Designing a minibinder against a Pseudomonas thioredoxin domain-containing protein

The binder covers a surface made mostly of loops, edged by short stretches of helix and strand, on a thioredoxin domain-containing protein from Pseudomonas. It is a 94-residue minibinder that meets this surface with two helices.

Target sequence: MGIAKDVITSIEDYQSMLASNRIVFLLFVMPDCPPCAKAVKLFEPIADTYDSIIKSMVLETAKTPRLPVEINSTPTLVTYVEGKVMEVIKGFGSWETQEQTLTEIFRRYARQRAPGEPA

Starting binder: NILRIMERIVERRIAILKQMYANLSQMLFRRYMQYVEQQRQLQAQGGNQQLMQRNREEYERDKAIALAIGDILERMILRLIRLARRIRRLIRQQ

Computed backbone of the complex, before any changes:
Amino acid sequence: MGIAKDVITSIEDYQSMLASNRIVFLLFVMPDCPPCAKAVKLFEPIADTYDSIIKSMVLETAKTPRLPVEINSTPTLVTYVEGKVMEVIKGFGSWETQEQTLTEIFRRYARQRAPGEPA
Amino acid sequence: NILRIMERIVERRIAILKQMYANLSQMLFRRYMQYVEQQRQLQAQGGNQQLMQRNREEYERDKAIALAIGDILERMILRLIRLARRIRRLIRQQ
């Protein structure tokens, strides 16, 4: 088992997950990838903080069915709102600010569900 | 003014190295996906263990080279980032 703890086994599972969760973050990784290991280490605690608002998964690209989003490098973060791809983020910006960049991305998407948001 | 010139030079070098690192990461990803596909095809053709082992060894070699280069690039980037921070502090003290 690599650093990816989540599995999507079919296109149907992917579609169901997107239909069941308003905001989804998918982090795509591969084995023996130091930038992936660093990214996962930063991503998981932040994702846990937002788990009531944002559904987050860490997926290994080779163990994931071909999805309608193109992944051409790892680590890659794909963000979804209401089942639609919003961003495809490679490398998580600056090396010295990677944690800050991830935190700001989560915070930005979490604000789309602020109290009083129309349903 | 000399400090601002130095900052610009360092930031440009950081940007170039980050692009090289990104290109290397993309190359390793493509190599990995190619390796996975090669193993899948060999398994479908009867699972010739000698050929599958050879492909694994070739991938591991290519991976080791890419990771070594990536480590060098990462160290250079981090050193330059620290230098850029130092220069910015000196500019702020002017």
């Amino acid at each position: 088992m690599g650093i990816a703890k989540d599995v999507i086994t079919s296109i149907e599972d992917y579609q169901s997950m997107l239909a069941s969760n308003r905001i989804v973050f998918l982090l795509f990784v591969m084995p023996d990838c130091p930038p992936c290991a660093k990214a996962v280490k930063l991503f998981e605690p932040i994702a846990d903080t937002y788990d009531s608002i944002i559904k987050s998964m860490v997926l290994e690209t080779a163990k994931t069915p071909r999805l309608p989003v193109e992944i051409n490098s790892t680590p890659t973060l794909v963000t979804y709102v209401e089942g639609k791809v919003m961003e495809v983020i490679k490398g998580f910006g600056s090396w010295e600010t990677q944690e800050q960049t991830l935190t700001e991305i989560f915070r930005r998407y979490a604000r789309q569900r602020a109290p009083g948001e129309p349903a | 003014n000399i400090l601002r010139i130095m900052e610009r030079i360092v930031e440009r070098r950081i940007a170039i190295l980050k692009q090289m690192y990104a290109n290397l990461s993309q190359m390793l990803f493509r190599r990995y996906m190619q390796y996975v596909e090669q193993q899948r095809q060999l398994q479908a053709q009867g699972g010739n263990q000698q050929l599958m082992q050879r492909n694994r060894e070739e991938y591991e070699r290519d991976k080791a080279i890419a990771l070594a280069i990536g480590d060098i690039l990462e160290r250079m980037i981090l050193r330059l980032i620290r230098l850029a921070r130092r220069i910015r502090r000196l500019i702020r003290q002017q």

All structures and binding outcomes here are computer predictions, not measurements. Each mutant is built from and compared with the reference, the best design so far. Substitutions are always in the binder.

1. Problem: On helix 1, Tyr32 rests against the target's Met30, Pro31 and Ala62 and hydrogen-bonds to its Glu60. On helix 2, Ile81 touches target Glu96. Do Y32L and I81L make the association less stable? Solution: Yes, it is predicted to be far less stable. The mutant cannot be placed reliably. Leucine lacks tyrosine's ring and hydroxyl, a plausible cause, though I81L may contribute.

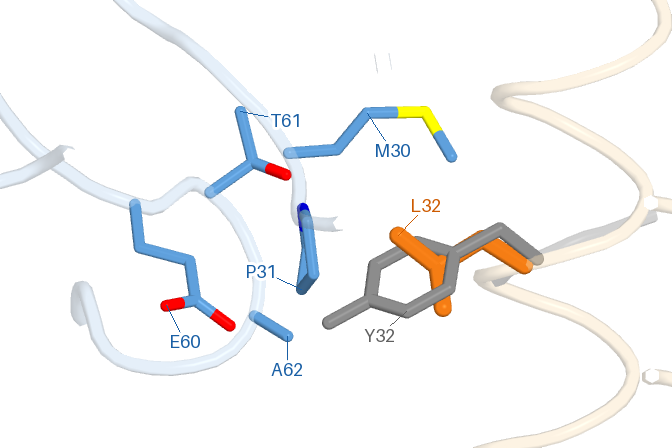
Y32L, laid onto the earlier design's pose, near target Met30, Pro31 and Glu60, with the old side chain gray, the new one orange and target residues blue. Dashes in these pictures mark polar contacts in a single prediction; the text goes by what most predictions agree on, which may be fewer bonds.

2. Problem: On helix 1, Gln26 grazes target Asn72 and Ser73, while Phe29 nestles among target Met30, Thr61 and Ile71 through Thr74. Do Q26Y and F29T help, hurt or make no difference? Solution: They hurt predicted binding badly. No dependable binding position emerges. Threonine is probably too small for the ring's site, but the added tyrosine could also interfere.

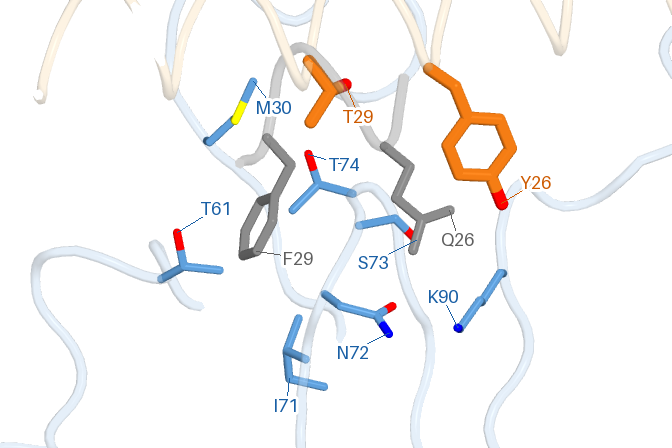
F29T and Q26Y near target Met30, Thr61 and Ile71 through Thr74.

3. Problem: Tyr21, on helix 1, lies against target Pro35 and Trp95, and Ile81 touches target Glu96. Do Y21V and I81L leave binding better or worse? Solution: Worse, by prediction. The binder's placement is uncertain. Valine may be too short to span proline and tryptophan, although I81L again clouds the cause.

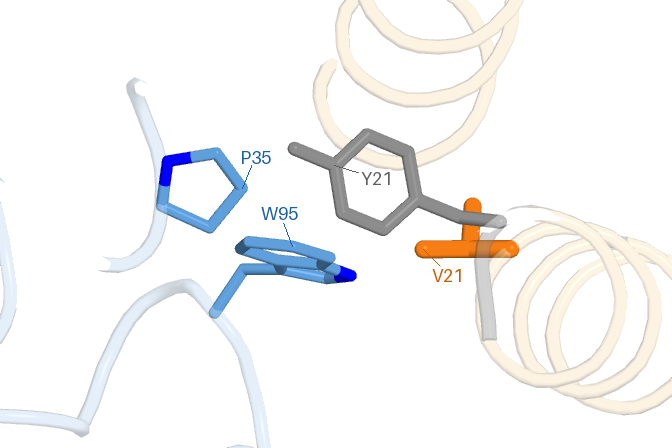
Y21V beside target Pro35 and Trp95.

4. Problem: Phe29 sits by the target's Ile71–Thr74 loop, and Ile77, on helix 2, touches target Trp95. Is the F29Y, I77N mutant expected to keep, gain or lose binding? Solution: It is likely to keep it. Tyr29 hydrogen-bonds to the backbone of target Ile71 but gives up Met30, which binder Leu28 now meets. Asn77 makes no lasting contact, so gains and losses may cancel.

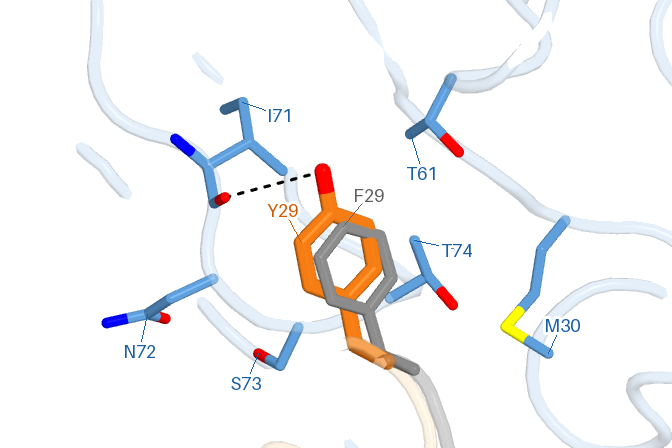
F29Y among target Met30, Thr61 and Ile71 through Thr74.

5. Problem: Ser25, on helix 1, only brushes target Thr74, and Glu74, on helix 2, leans on target Trp95. Is the S25F, E74D mutant better, worse or the same? Solution: Far better in predicted binding, and it becomes the reference. Phe25 covers target Pro34 and Pro35. Asp74 forms a salt bridge with target Lys38 and a hydrogen bond with Trp95, while binder Ile81 leaves Glu96. Aromatic rings stack well on prolines, but either substitution could account for the gain.

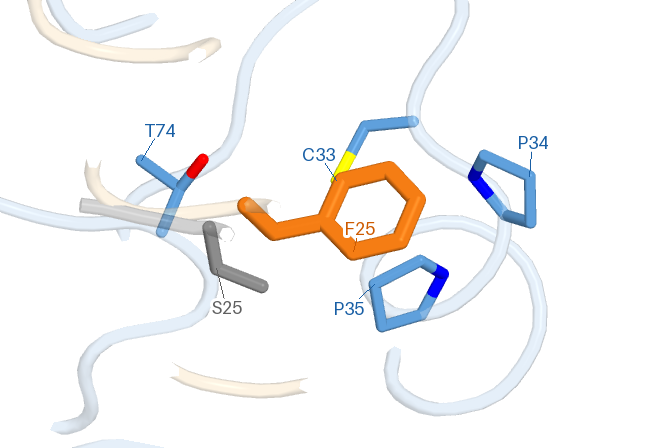
S25F near target Cys33, Pro34, Pro35 and Thr74.

6. Problem: Tyr21 contacts target Pro35 and Trp95, whereas Tyr59, on helix 2, scarcely reaches target Met30. Is the Y21F, Y59R mutant a poorer binder? Solution: Yes, it is predicted to be poorer. Phe21 keeps both partners, Arg59 skims target Pro31 and Asp32, and binder Met33 and Ile81 pick up target Thr61 and Glu96, respectively. These contacts do not explain the decline.

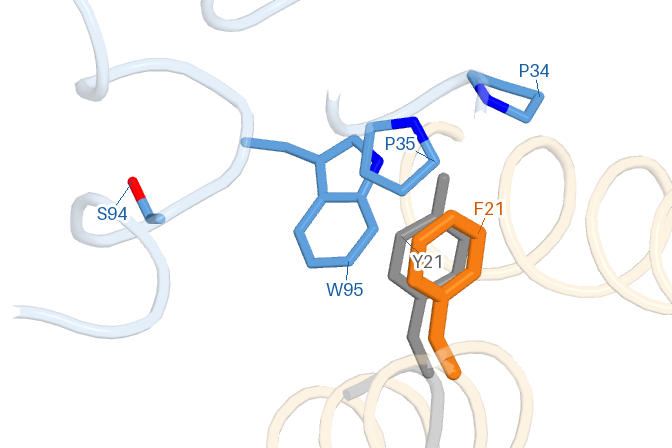
Y21F beside target Pro34, Pro35, Ser94 and Trp95.

7. Problem: Leu28, on helix 1, lightly touches target Met30 and Asp32, and Asp74 bonds with target Lys38 and Trp95. Do L28H and D74A make the association less stable? Solution: No, predicted stability rises, and this mutant is the new reference. His28 rests on target Met30 and hydrogen-bonds to the Asp32 backbone, while Ala74 sits against Trp95. Binder Lys18 replaces Arg85 in a salt bridge with target Glu96, and Ile81 shifts from Trp95 to Glu96. The backbone bond may help, though its share is unknown, and Asp74's bonds appear dispensable.

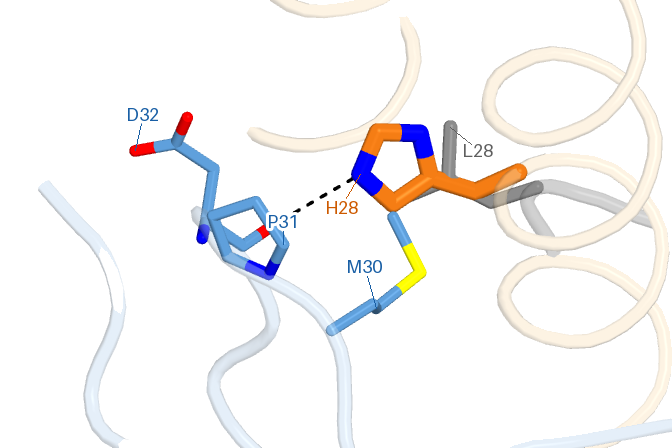
L28H beside target Met30, Pro31 and Asp32.

8. Problem: Lys63, on helix 2, forms a salt bridge with target Asp32, and Ala74 touches target Trp95. Do K63R and A74R help, hurt or make no difference? Solution: They hurt predicted binding. Both arginines keep those contacts, while binder Arg40 loses a hydrogen bond to the target's Ala62 backbone. The added bulk may fit poorly, but the contacts offer no clear cause.

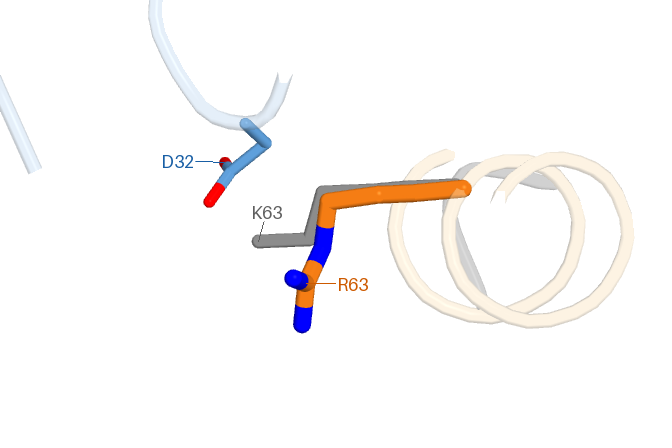
K63R beside target Asp32.

9. Problem: Glu57, on helix 2, has no persistent contact with the target. Does E57R leave binding better or worse? Solution: Neither, as predicted binding is about equal. Arg57 also stays clear of the target, which probably explains why reversing the charge matters so little.

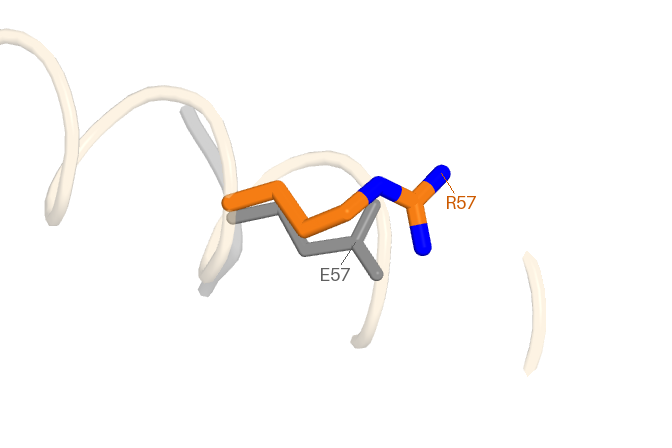
E57R, with no target residue close enough to be drawn.

10. Problem: His28 meets target Met30 and the Asp32 backbone, while Ala44, on helix 1, lies outside the interface. Is the H28Y, A44Q mutant expected to keep, gain or lose binding? Solution: It is likely to keep it. Tyr28 preserves both interactions and also leans on target Asp32. Gln44 finds no partner, and binder Arg40 loses its bond to target Ala62. Either polar ring seems to serve at position 28.

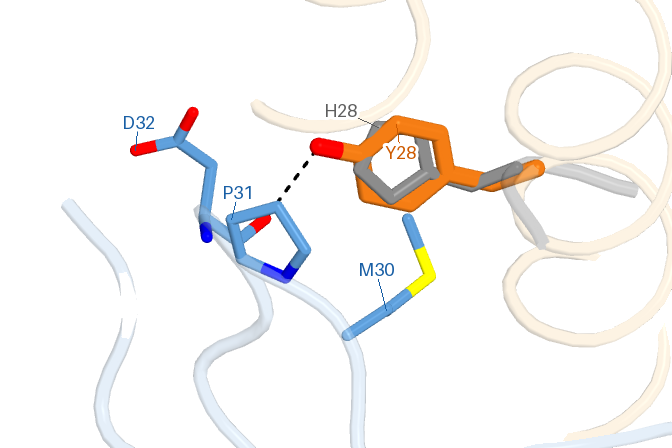
H28Y beside target Met30, Pro31 and Asp32.

11. Problem: Lys18, on helix 1, touches target Trp95 and forms a salt bridge with target Glu96. Is the K18E mutant better, worse or the same? Solution: Better in predicted binding, so it becomes the reference. Glu18 still touches target Trp95 and now hydrogen-bonds to its backbone. Binder Arg85 and Arg88 take up salt bridges with Glu96, although Arg40 releases Ala62. Glutamate can accept a backbone hydrogen bond as lysine cannot, and the swap may also free Glu96 for the arginines.

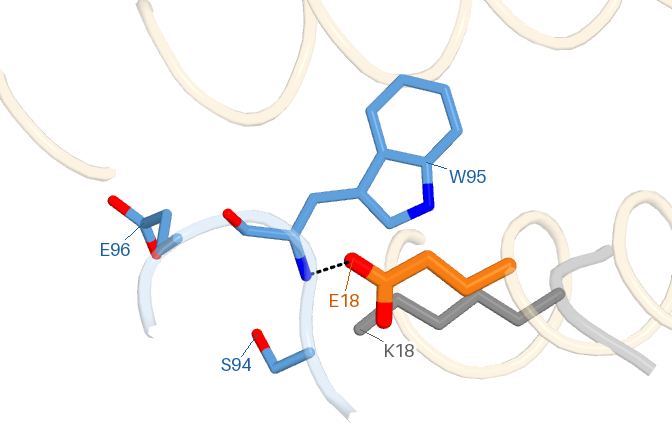
K18E beside target Ser94, Trp95 and Glu96.

12. Problem: Ala74 sits against target Trp95. Is the A74Q mutant a poorer binder? Solution: No, it is predicted to be equivalent. Gln74 touches the same tryptophan and finds no new partner, so its extra length seems to add little.

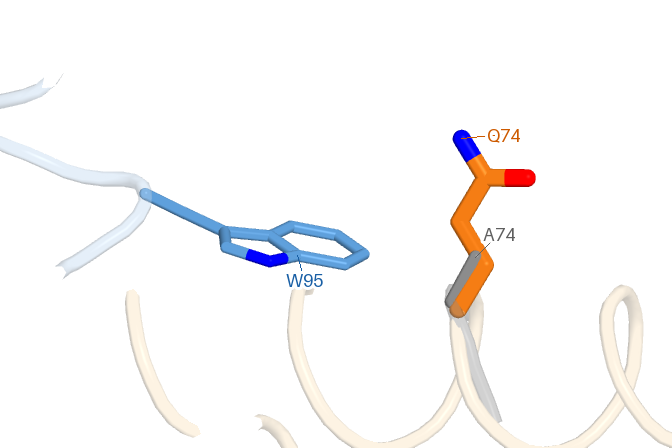
A74Q beside target Trp95.

13. Problem: Phe25 covers target Pro34 and Pro35, and Lys63 pairs with target Asp32. Do F25L and K63R make the association less stable? Solution: Yes, predicted stability falls. Leu25 reaches only Pro35, while Arg63 keeps the salt bridge. Uncovering Pro34 is a plausible cause, but K63R has now appeared in two weaker mutants and may share the blame.

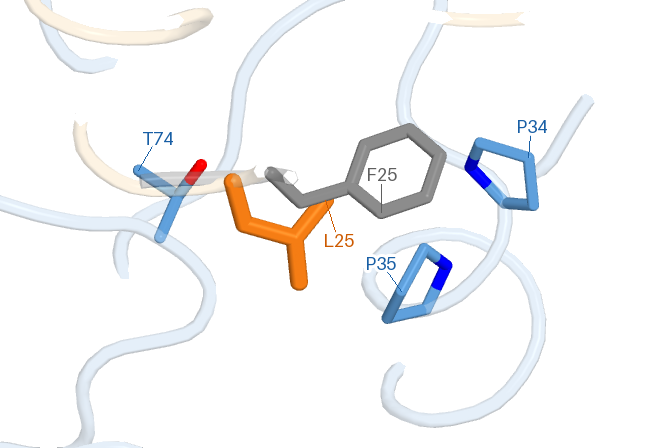
F25L near target Pro34, Pro35 and Thr74.

14. Problem: Tyr21 spans target Pro35 and Trp95, and Ala74 also touches Trp95. Do Y21K and A74W help, hurt or make no difference? Solution: They hurt predicted binding. Lys21 hardly reaches either partner. Trp74 meets target Trp95, as does binder Ile81, but Glu18 and Ile77 no longer rest against it. Losing one ring and adding a bulkier one elsewhere may unsettle the fit around this tryptophan.

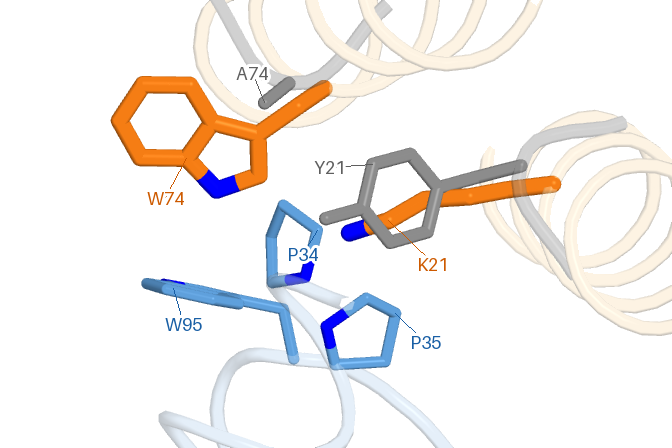
Y21K and A74W near target Pro34, Pro35 and Trp95.

15. Problem: Glu18 hydrogen-bonds to the backbone of target Trp95, and Tyr21 lies against target Pro35 and Trp95. Do E18F and Y21F leave binding better or worse? Solution: Far worse, by prediction. Phe18 touches target Gly93 and Trp95 without the hydrogen bond, and Phe21 keeps its partners. The lost bond probably matters, though Y21F also featured in an earlier decline.

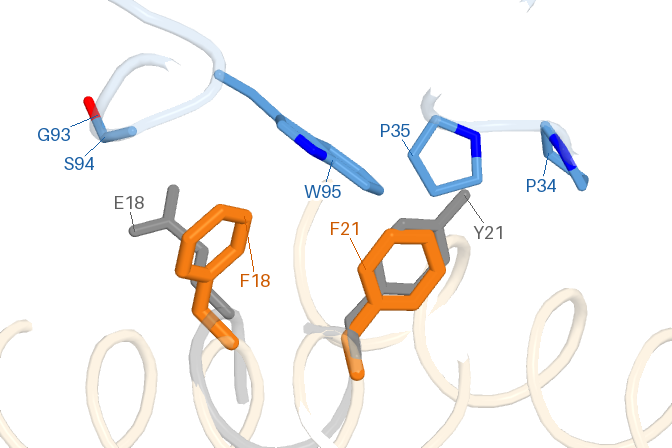
E18F and Y21F near target Pro34, Pro35, Gly93, Ser94 and Trp95.

16. Problem: Tyr21 contacts target Pro35 and Trp95, and Phe25 covers target Pro34 and Pro35. Is the Y21Q, F25Y mutant expected to keep, gain or lose binding? Solution: It is likely to lose binding. Tyr25 still covers both prolines, but Gln21 holds no stable contact. Binder Glu18 gains a hydrogen bond to target Ser94 and stops leaning on Trp95, which Ile81 now touches. The missing ring at position 21 is the likelier cause, though it is not tested alone.

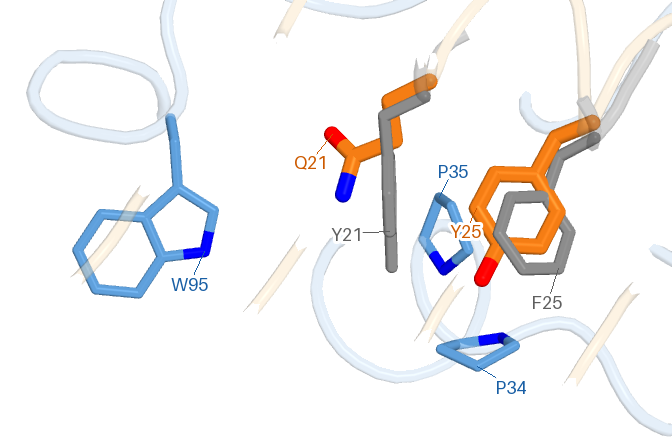
F25Y and Y21Q near target Pro34, Pro35 and Trp95.

The best design overall is mutant 11, which carries K18E, S25F, L28H and E74A, the last by way of aspartate. It is predicted to bind far better than the start, with a confidently modelled interface.

Final binder: NILRIMERIVERRIAILEQMYANLFQMHFRRYMQYVEQQRQLQAQGGNQQLMQRNREEYERDKAIALAIGDILARMILRLIRLARRIRRLIRQQ

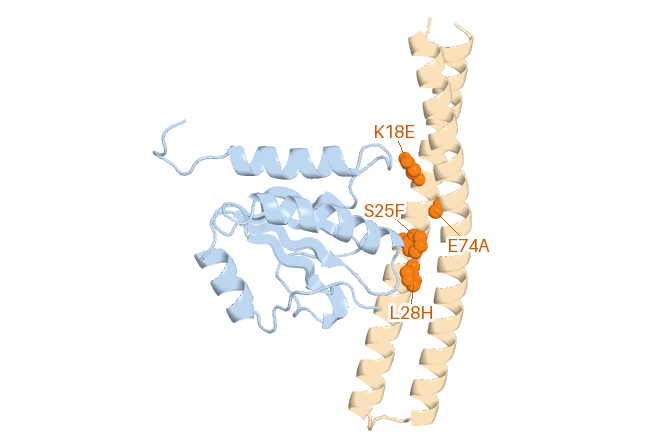
The final complex, with the target pale blue, the binder pale orange and side chains that differ from the start as orange spheres.

What does this target want? The predictions favor a row of aromatic side chains on binder helix 1: Tyr21 across target Pro35 and Trp95, Phe25 over both prolines, phenylalanine or perhaps tyrosine at 29 by the Ile71–Thr74 loop, and Tyr32 reaching Pro31 and Glu60. They also favor hydrogen bonds to the target's backbone, from Glu18 to Trp95 and from histidine or tyrosine at 28 to Asp32. On helix 2, the favored design sets Lys63 against target Asp32, Arg85 and Arg88 against Glu96, and alanine or glutamine at 74 beside Trp95.

The predictions argue against shrinking the aromatic residues, replacing Tyr21 even with phenylalanine, or using phenylalanine at 18, arginine at 63, or arginine or tryptophan at 74. These warnings all come from paired substitutions, so the blame for each remains uncertain. Changes away from the interface, as at position 57, are expected to do little.